# Fitting a nanobody to a mixed polar and nonpolar site on RelE

A protein surface that mixes exposed hydrophobic side chains with charged ones poses a double problem. A binder must shield the nonpolar groups from water while leaving nearby charges solvated or paired. The target here, the mRNA-degrading toxin RelE from Hydrogenothermaceae, offers such a site, formed from helices, strands and a loop.

Target sequence: MEIEYSQHFWEQLKERVKSSPVELTIEIIEDTIKNPDFIVEDRKPCREGRVKKIQGRCLKVVVEKEFNKLKVITIFWDRTLRRRGLCK

Starting nanobody (VHH, 124 residues): QVQLQESGGGLVQAGGSLRLSCAASGRTDSLAAMGWFRQAPGKEREFVATVPPFLNNAVYADFVKGRFTLSRDNAKNMVYLQMNSLKPEDTAVYYCGAGDPSSSINWRKEPDYWGQGTQVTVSS

Predicted structure:
Amino acid sequence: MEIEYSQHFWEQLKERVKSSPVELTIEIIEDTIKNPDFIVEDRKPCREGRVKKIQGRCLKVVVEKEFNKLKVITIFWDRTLRRRGLCK
Amino acid sequence: QVQLQESGGGLVQAGGSLRLSCAASGRTDSLAAMGWFRQAPGKEREFVATVPPFLNNAVYADFVKGRFTLSRDNAKNMVYLQMNSLKPEDTAVYYCGAGDPSSSINWRKEPDYWGQGTQVTVSS
Repeated sequence: MEIEYSQHFWEQLKERVKSSPVELTIEIIEDTIKNPDFIVEDRKPCREGRVKKIQGRCLKVVVEKEFNKLKVITIFWDRTLRRRGLCK
Repeated sequence: QVQLQESGGGLVQAGGSLRLSCAASGRTDSLAAMGWFRQAPGKEREFVATVPPFLNNAVYADFVKGRFTLSRDNAKNMVYLQMNSLKPEDTAVYYCGAGDPSSSINWRKEPDYWGQGTQVTVSS
């Protein structure tokens, strides 16, 4: 399975690293994509949110499933999942 | 339209150290990653170390085993490779590589831009 990072992902990562509660690394990002703790539905049926629990917070990476590859669309700390108690 | 220029290669005894430098110029604000690759005679070019875009930590090939340290000066568009405990099998041409995030090329395998290379020779 090939991982491809979209331009939008890099734009979002640039902003997310400025105020991230946990230091983001490529290892954390790729672990979230490859070994999520859970997966949530996205509004678009070809997309899903892959979620990793980190220090009481939820890192969400949205991916789009394509033929033989995953296109990584965006990244953020999901506060709604945290408020629901799903990041512990 | 990115130019990469390596420096710092040379001849060193086994167990010695070298510091490689790579300067990037041109349209550098769109670069995804910068790092180092190497090619020994008769072998395929292989990944050594890179700093992914907007992140602070380097990723290393398994054979590095803590001997090399990559650092990046984003303000100067410079990347450095400190090579310690050098072994004869580290003898290779070392290339600086850089990737553009708009490219479909894997930033660990096929950077969009290459430097000319700098020779590192480690004598036994």

All structures and outcomes described here come from computation, not from measurement. Residues are numbered sequentially along each chain, not by an antibody scheme. Each candidate is compared with the reference, the best design up to that point, which is initially the starting nanobody.

## Contacts with target W10 and E30

The first candidate carries F54Q, in CDR2, where the binder's phenylalanine rests against target W10 and K14. The change is predicted to diminish binding. The model cannot place the variant reliably, probably because a polar amide is a poor cover for an indole ring and the hydrocarbon stem of a lysine.

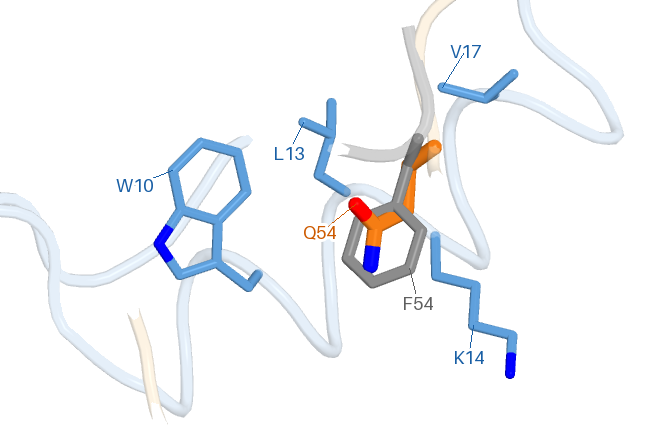
F54Q near target W10, L13, K14 and V17, with the old side chain in gray, the new one in orange and target residues in blue. The close-ups each come from a single predicted structure, whose polar contacts are dashed; some don't hold up in repeat predictions, and the text doesn't count them.

R108Y changes a CDR3 arginine that forms a salt bridge with target E30. Predicted affinity decreases, and no dependable binding geometry emerges. Tyrosine can donate a hydrogen bond but has no positive charge, so the missing ion pair is the likely cause.

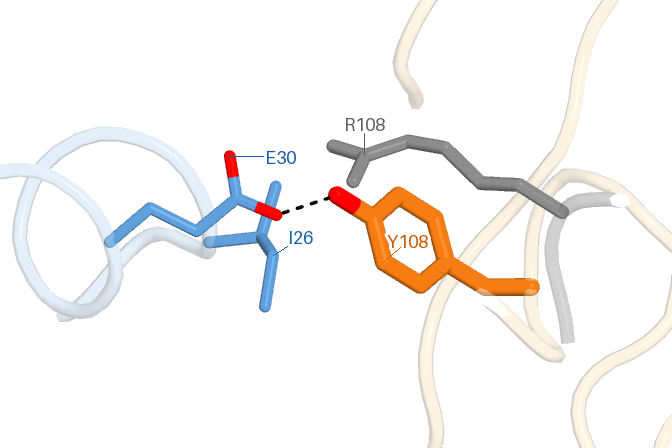
R108Y beside target I26 and E30.

## The CDR2 loop

A58P places proline at a binder position that only grazes target E27. Predicted affinity is essentially unchanged, and the reference stays. Proline makes the same marginal contact, suggesting that this position tolerates a restricted backbone and adds little to the interface.

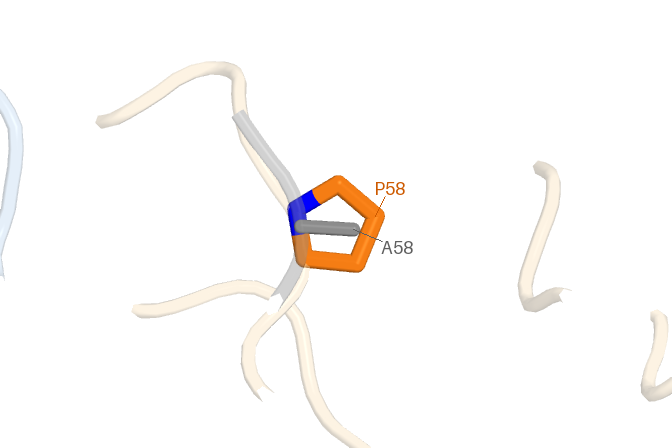
A58P, with no target residue near enough to be drawn.

L55P replaces a binder leucine nestled among target L13, L24, T25 and I26. This is expected to hurt. The complex becomes uncertain, plausibly because proline lacks leucine's reach into the hydrophobic patch and also constrains the loop.

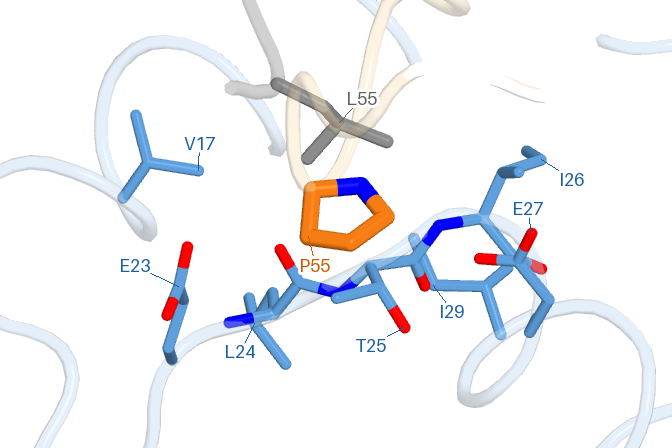
L55P overlaid on the reference pose, near target V17, L24, T25, I26 and I29.

N56Y enlarges a binder residue that lightly brushes target E23. The result is a predicted loss, with no well-defined pose. So faint an original contact does not explain it, although the ring could crowd the loop or alter its shape.

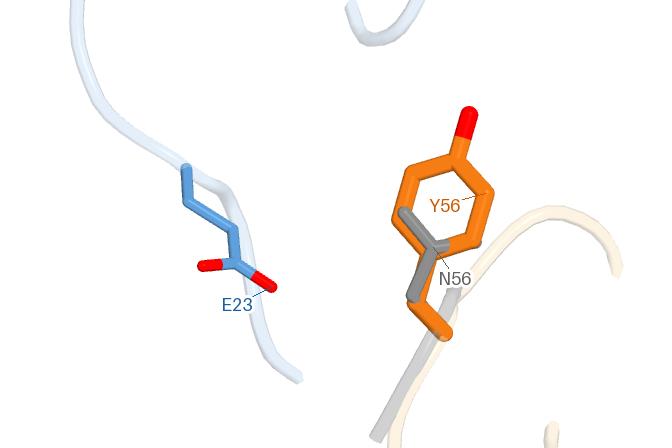
N56Y next to target E23.

P52F+F54P+L55Q alters the binder's contacts with target I26 (through P52), W10 and K14 (through F54), and the patch around L13 (through L55). Predicted affinity falls, and the nanobody has no settled position. Moving a proline and introducing a polar group could disrupt both loop shape and packing, but the effects cannot be separated.

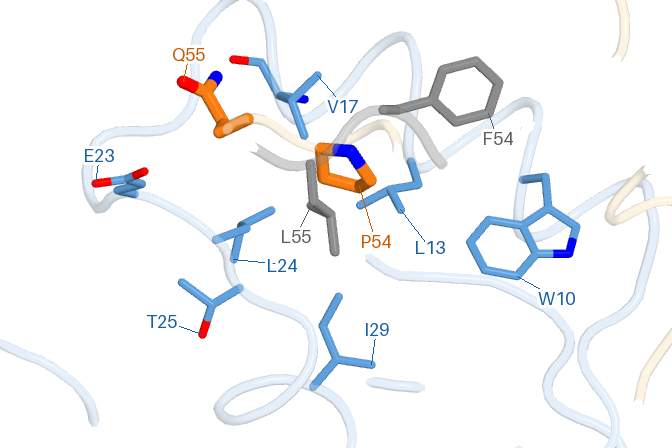
L55Q and F54P overlaid on the reference pose, near target W10, L13, V17 and L24.

F54L puts an aliphatic side chain in place of the ring lying against target W10 and K14. It is expected to hurt binding. No trustworthy pose results, which suggests that hydrophobicity alone is insufficient and that the ring's size or flat face matters.

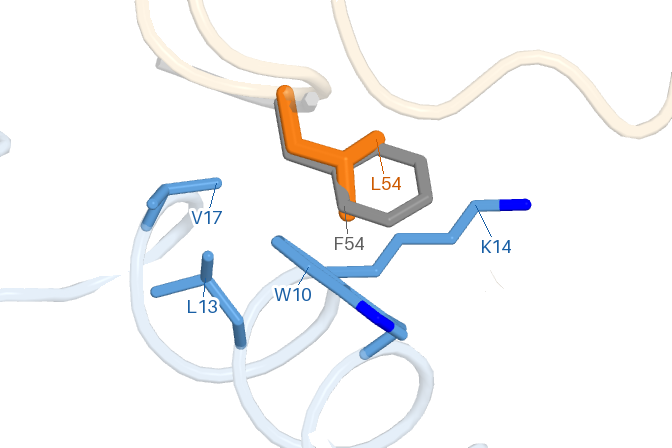
F54L near target W10, L13, K14 and V17.

## The hydrophobic patch and its charged edge

R108A truncates the binder's salt-bridge partner for target E30. A predicted loss follows, and the binding mode is unresolved. Since a small side chain fails here as a bulky one does, lost charge is a likelier explanation than crowding.

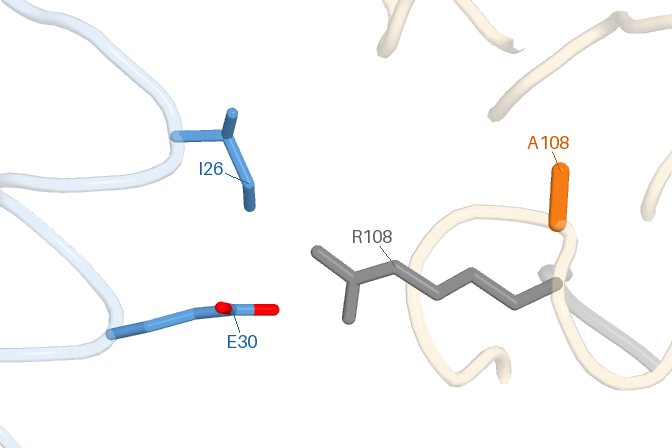
R108A beside target I26 and E30.

F54E introduces a negative charge where the binder's ring meets target W10 and K14. The change is predicted to diminish binding and yields no reliable complex. Any attraction to K14 apparently fails to offset the lost ring and the cost of drawing a carboxylate out of water.

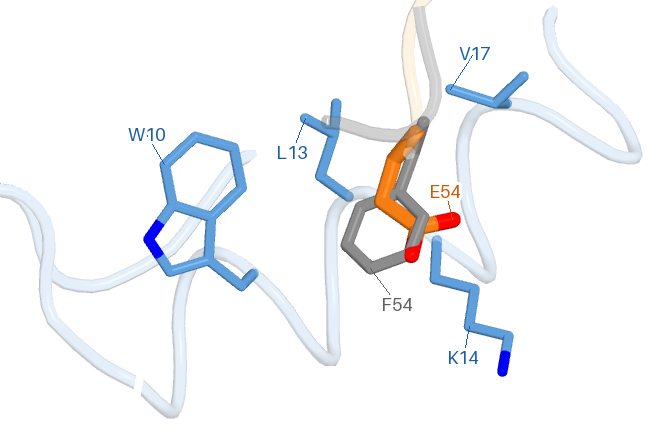
F54E near target W10, L13, K14 and V17.

F54L+L55A+R108W changes the binder residues that cover target W10, fill the L13 patch and pair with E30. Predicted affinity decreases, leaving the orientation in doubt. F54L is already unfavorable alone, so this candidate says little about the other changes individually.

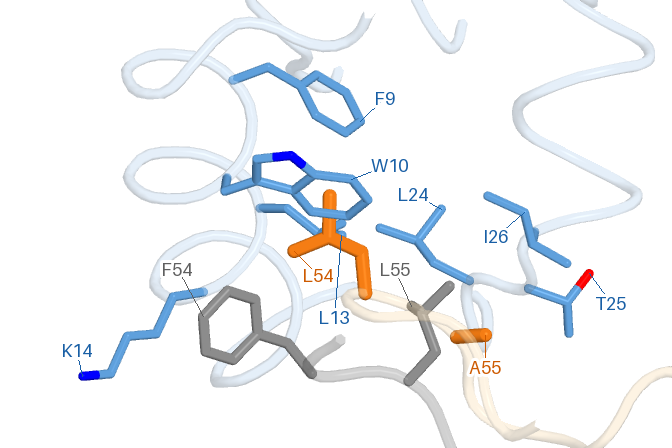
L55A and F54L overlaid on the reference pose, near target W10, L13, K14 and I26.

In P52A+F54P+N57L, the original binder residues touch target I26, W10 and K14, and T25, respectively, and N57 also hydrogen-bonds to target E27. The combination is expected to hurt. The model finds no convincing arrangement; the missing ring, the missing amide and altered loop geometry could each contribute.

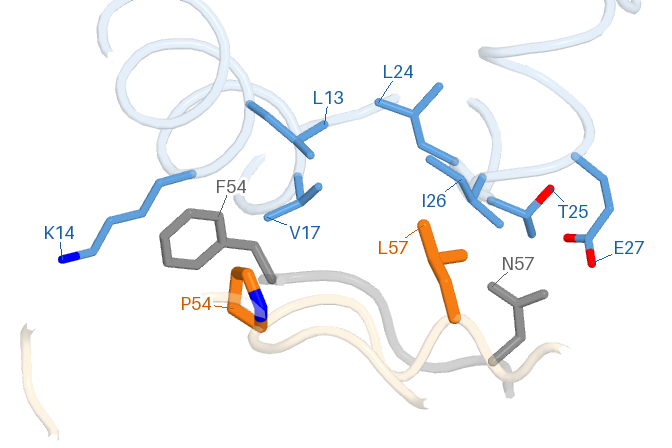
N57L and F54P overlaid on the reference pose, near target L13, K14, T25 and E27.

R108M swaps the arginine paired with target E30 for a long, flexible, neutral side chain. This is a predicted loss, again without a secure pose. Together with the tyrosine and alanine results, it suggests that reach cannot substitute for charge.

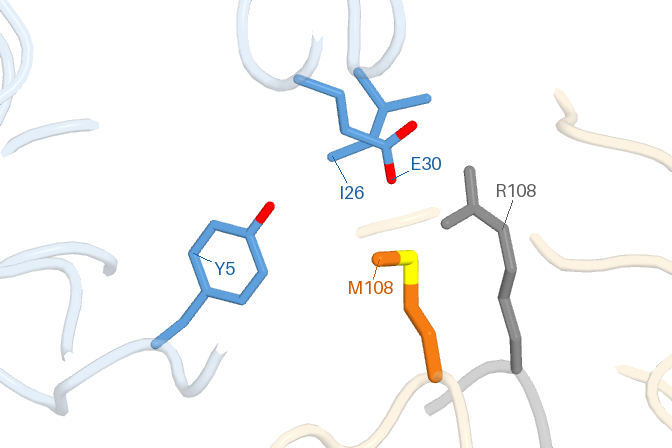
R108M near target Y5, I26 and E30.

L55V shortens the binder side chain that contacts target L13, L24, T25 and I26. Predicted affinity drops, and the interface is poorly defined. Valine is nonpolar but, like proline, probably too short to fill the patch.

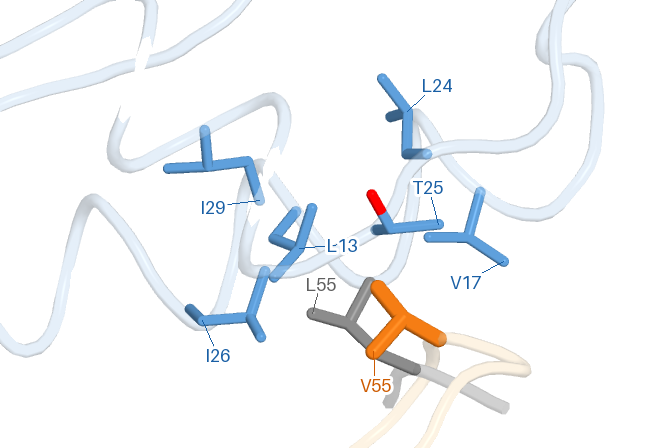
L55V near target L13, V17, L24, T25, I26 and I29.

## CDR3 between target I26 and the N-terminal strand

V59L+P101A+W107R combines a CDR2 change with two in CDR3. Binder V59 and W107 both lean on target I26, while P101 has no consistent contact. The set is predicted to diminish binding, and its placement is uncertain. A charge beside nonpolar I26 is a plausible liability, but no change is isolated.

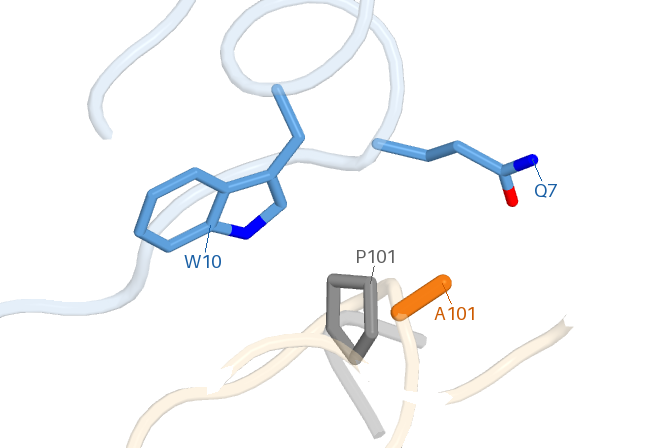
P101A near target Q7 and W10.

W107F reduces the size of the binder's aromatic group against target I26. The change is predicted to boost binding, and this candidate becomes the reference. F107 contacts target Y5 and W10 as well as I26. Binder S104 gains a hydrogen bond to W10 involving the backbone, and binder I105 now meets target E4. The smaller ring probably lets CDR3 settle closer to the target.

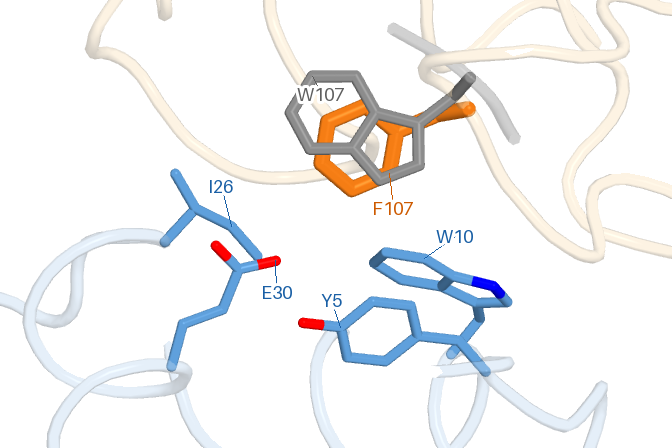
W107F among target Y5, W10, I26 and E30.

A32Y+S104T+I105T is built on that reference. Binder A32, in CDR1, has no lasting target contact, and S104 makes the hydrogen bond to W10. I105 touches E4 and forms a backbone-to-backbone hydrogen bond with target Y5. The outcome is a predicted gain, and all three changes are carried forward.

The threonines preserve those interactions, and Y32 still makes no steady contact. Binder P101 now reaches W10, while L55 loses contact with target L24 and T25. A subtle shift of the loops may be responsible, but the contacts do not clearly explain the gain or assign it to any one change.

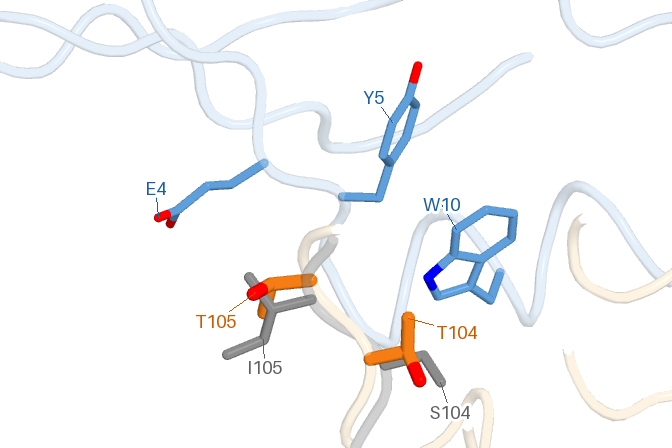
I105T and S104T near target E4, Y5 and W10.

F107L removes the binder ring that sits among target Y5, W10 and I26. Predicted affinity increases by a large margin, making this candidate the reference. Leucine keeps the same partners, and binder P52 gains contact with W10. The threonines trade roles: T104 takes over the E4 contact from T105, and T105 hydrogen-bonds to W10 as T104 stops doing so. The progression from tryptophan through phenylalanine to leucine suggests that a compact nonpolar side chain fits this space better and lets its neighbors close in.

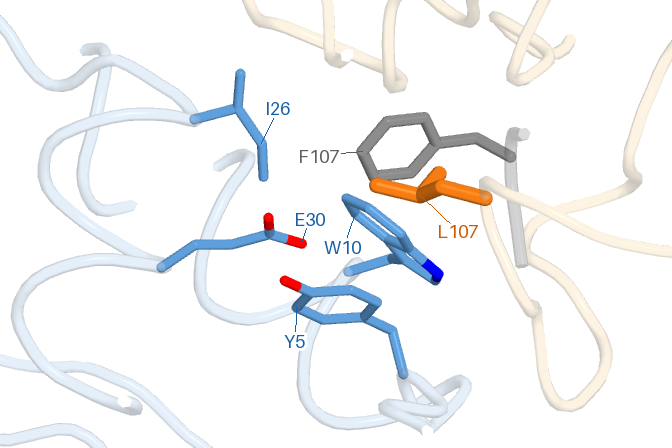
F107L among target Y5, W10, I26 and E30.

## The resulting interface

The best design overall is this last candidate, which differs from the start by A32Y+S104T+I105T+W107L. Its predicted binding is far better than that of the starting nanobody, and its interface is modelled with confidence.

Final sequence: QVQLQESGGGLVQAGGSLRLSCAASGRTDSLYAMGWFRQAPGKEREFVATVPPFLNNAVYADFVKGRFTLSRDNAKNMVYLQMNSLKPEDTAVYYCGAGDPSSTTNLRKEPDYWGQGTQVTVSS

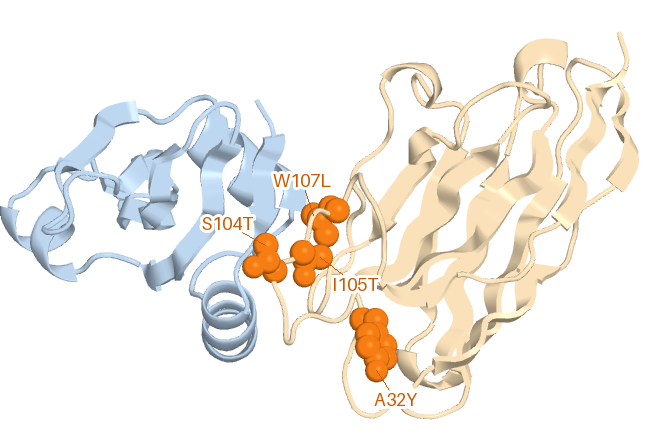
The final complex, with the target in pale blue, the binder in pale orange and side chains that differ from the start as orange spheres.

The predictions favor a binder that surrounds target W10 and I26 with closely fitted nonpolar groups. Position 54 favors an aromatic ring against W10 and K14. Position 55 favors leucine, which in the final model reaches target L13, L24 and I26. Position 107 favors leucine over larger aromatics, between target Y5, W10 and I26. Binder P52, P53, V59 and P101 complete this cover, although none is tested alone.

At the polar edge, the predictions favor arginine at 108 to pair with target E30, even though the like charge of target K34 lies close by. In the final model, binder T105 hydrogen-bonds to the Y5 backbone and to W10, while binder N106 and K109 engage target E2 through a hydrogen bond and a salt bridge. The separate value of these last contacts is untested.

The changes to avoid, by these predictions, are polar, acidic or aliphatic replacements for F54, shorter side chains at 55, tyrosine at 56 and neutral residues at 108.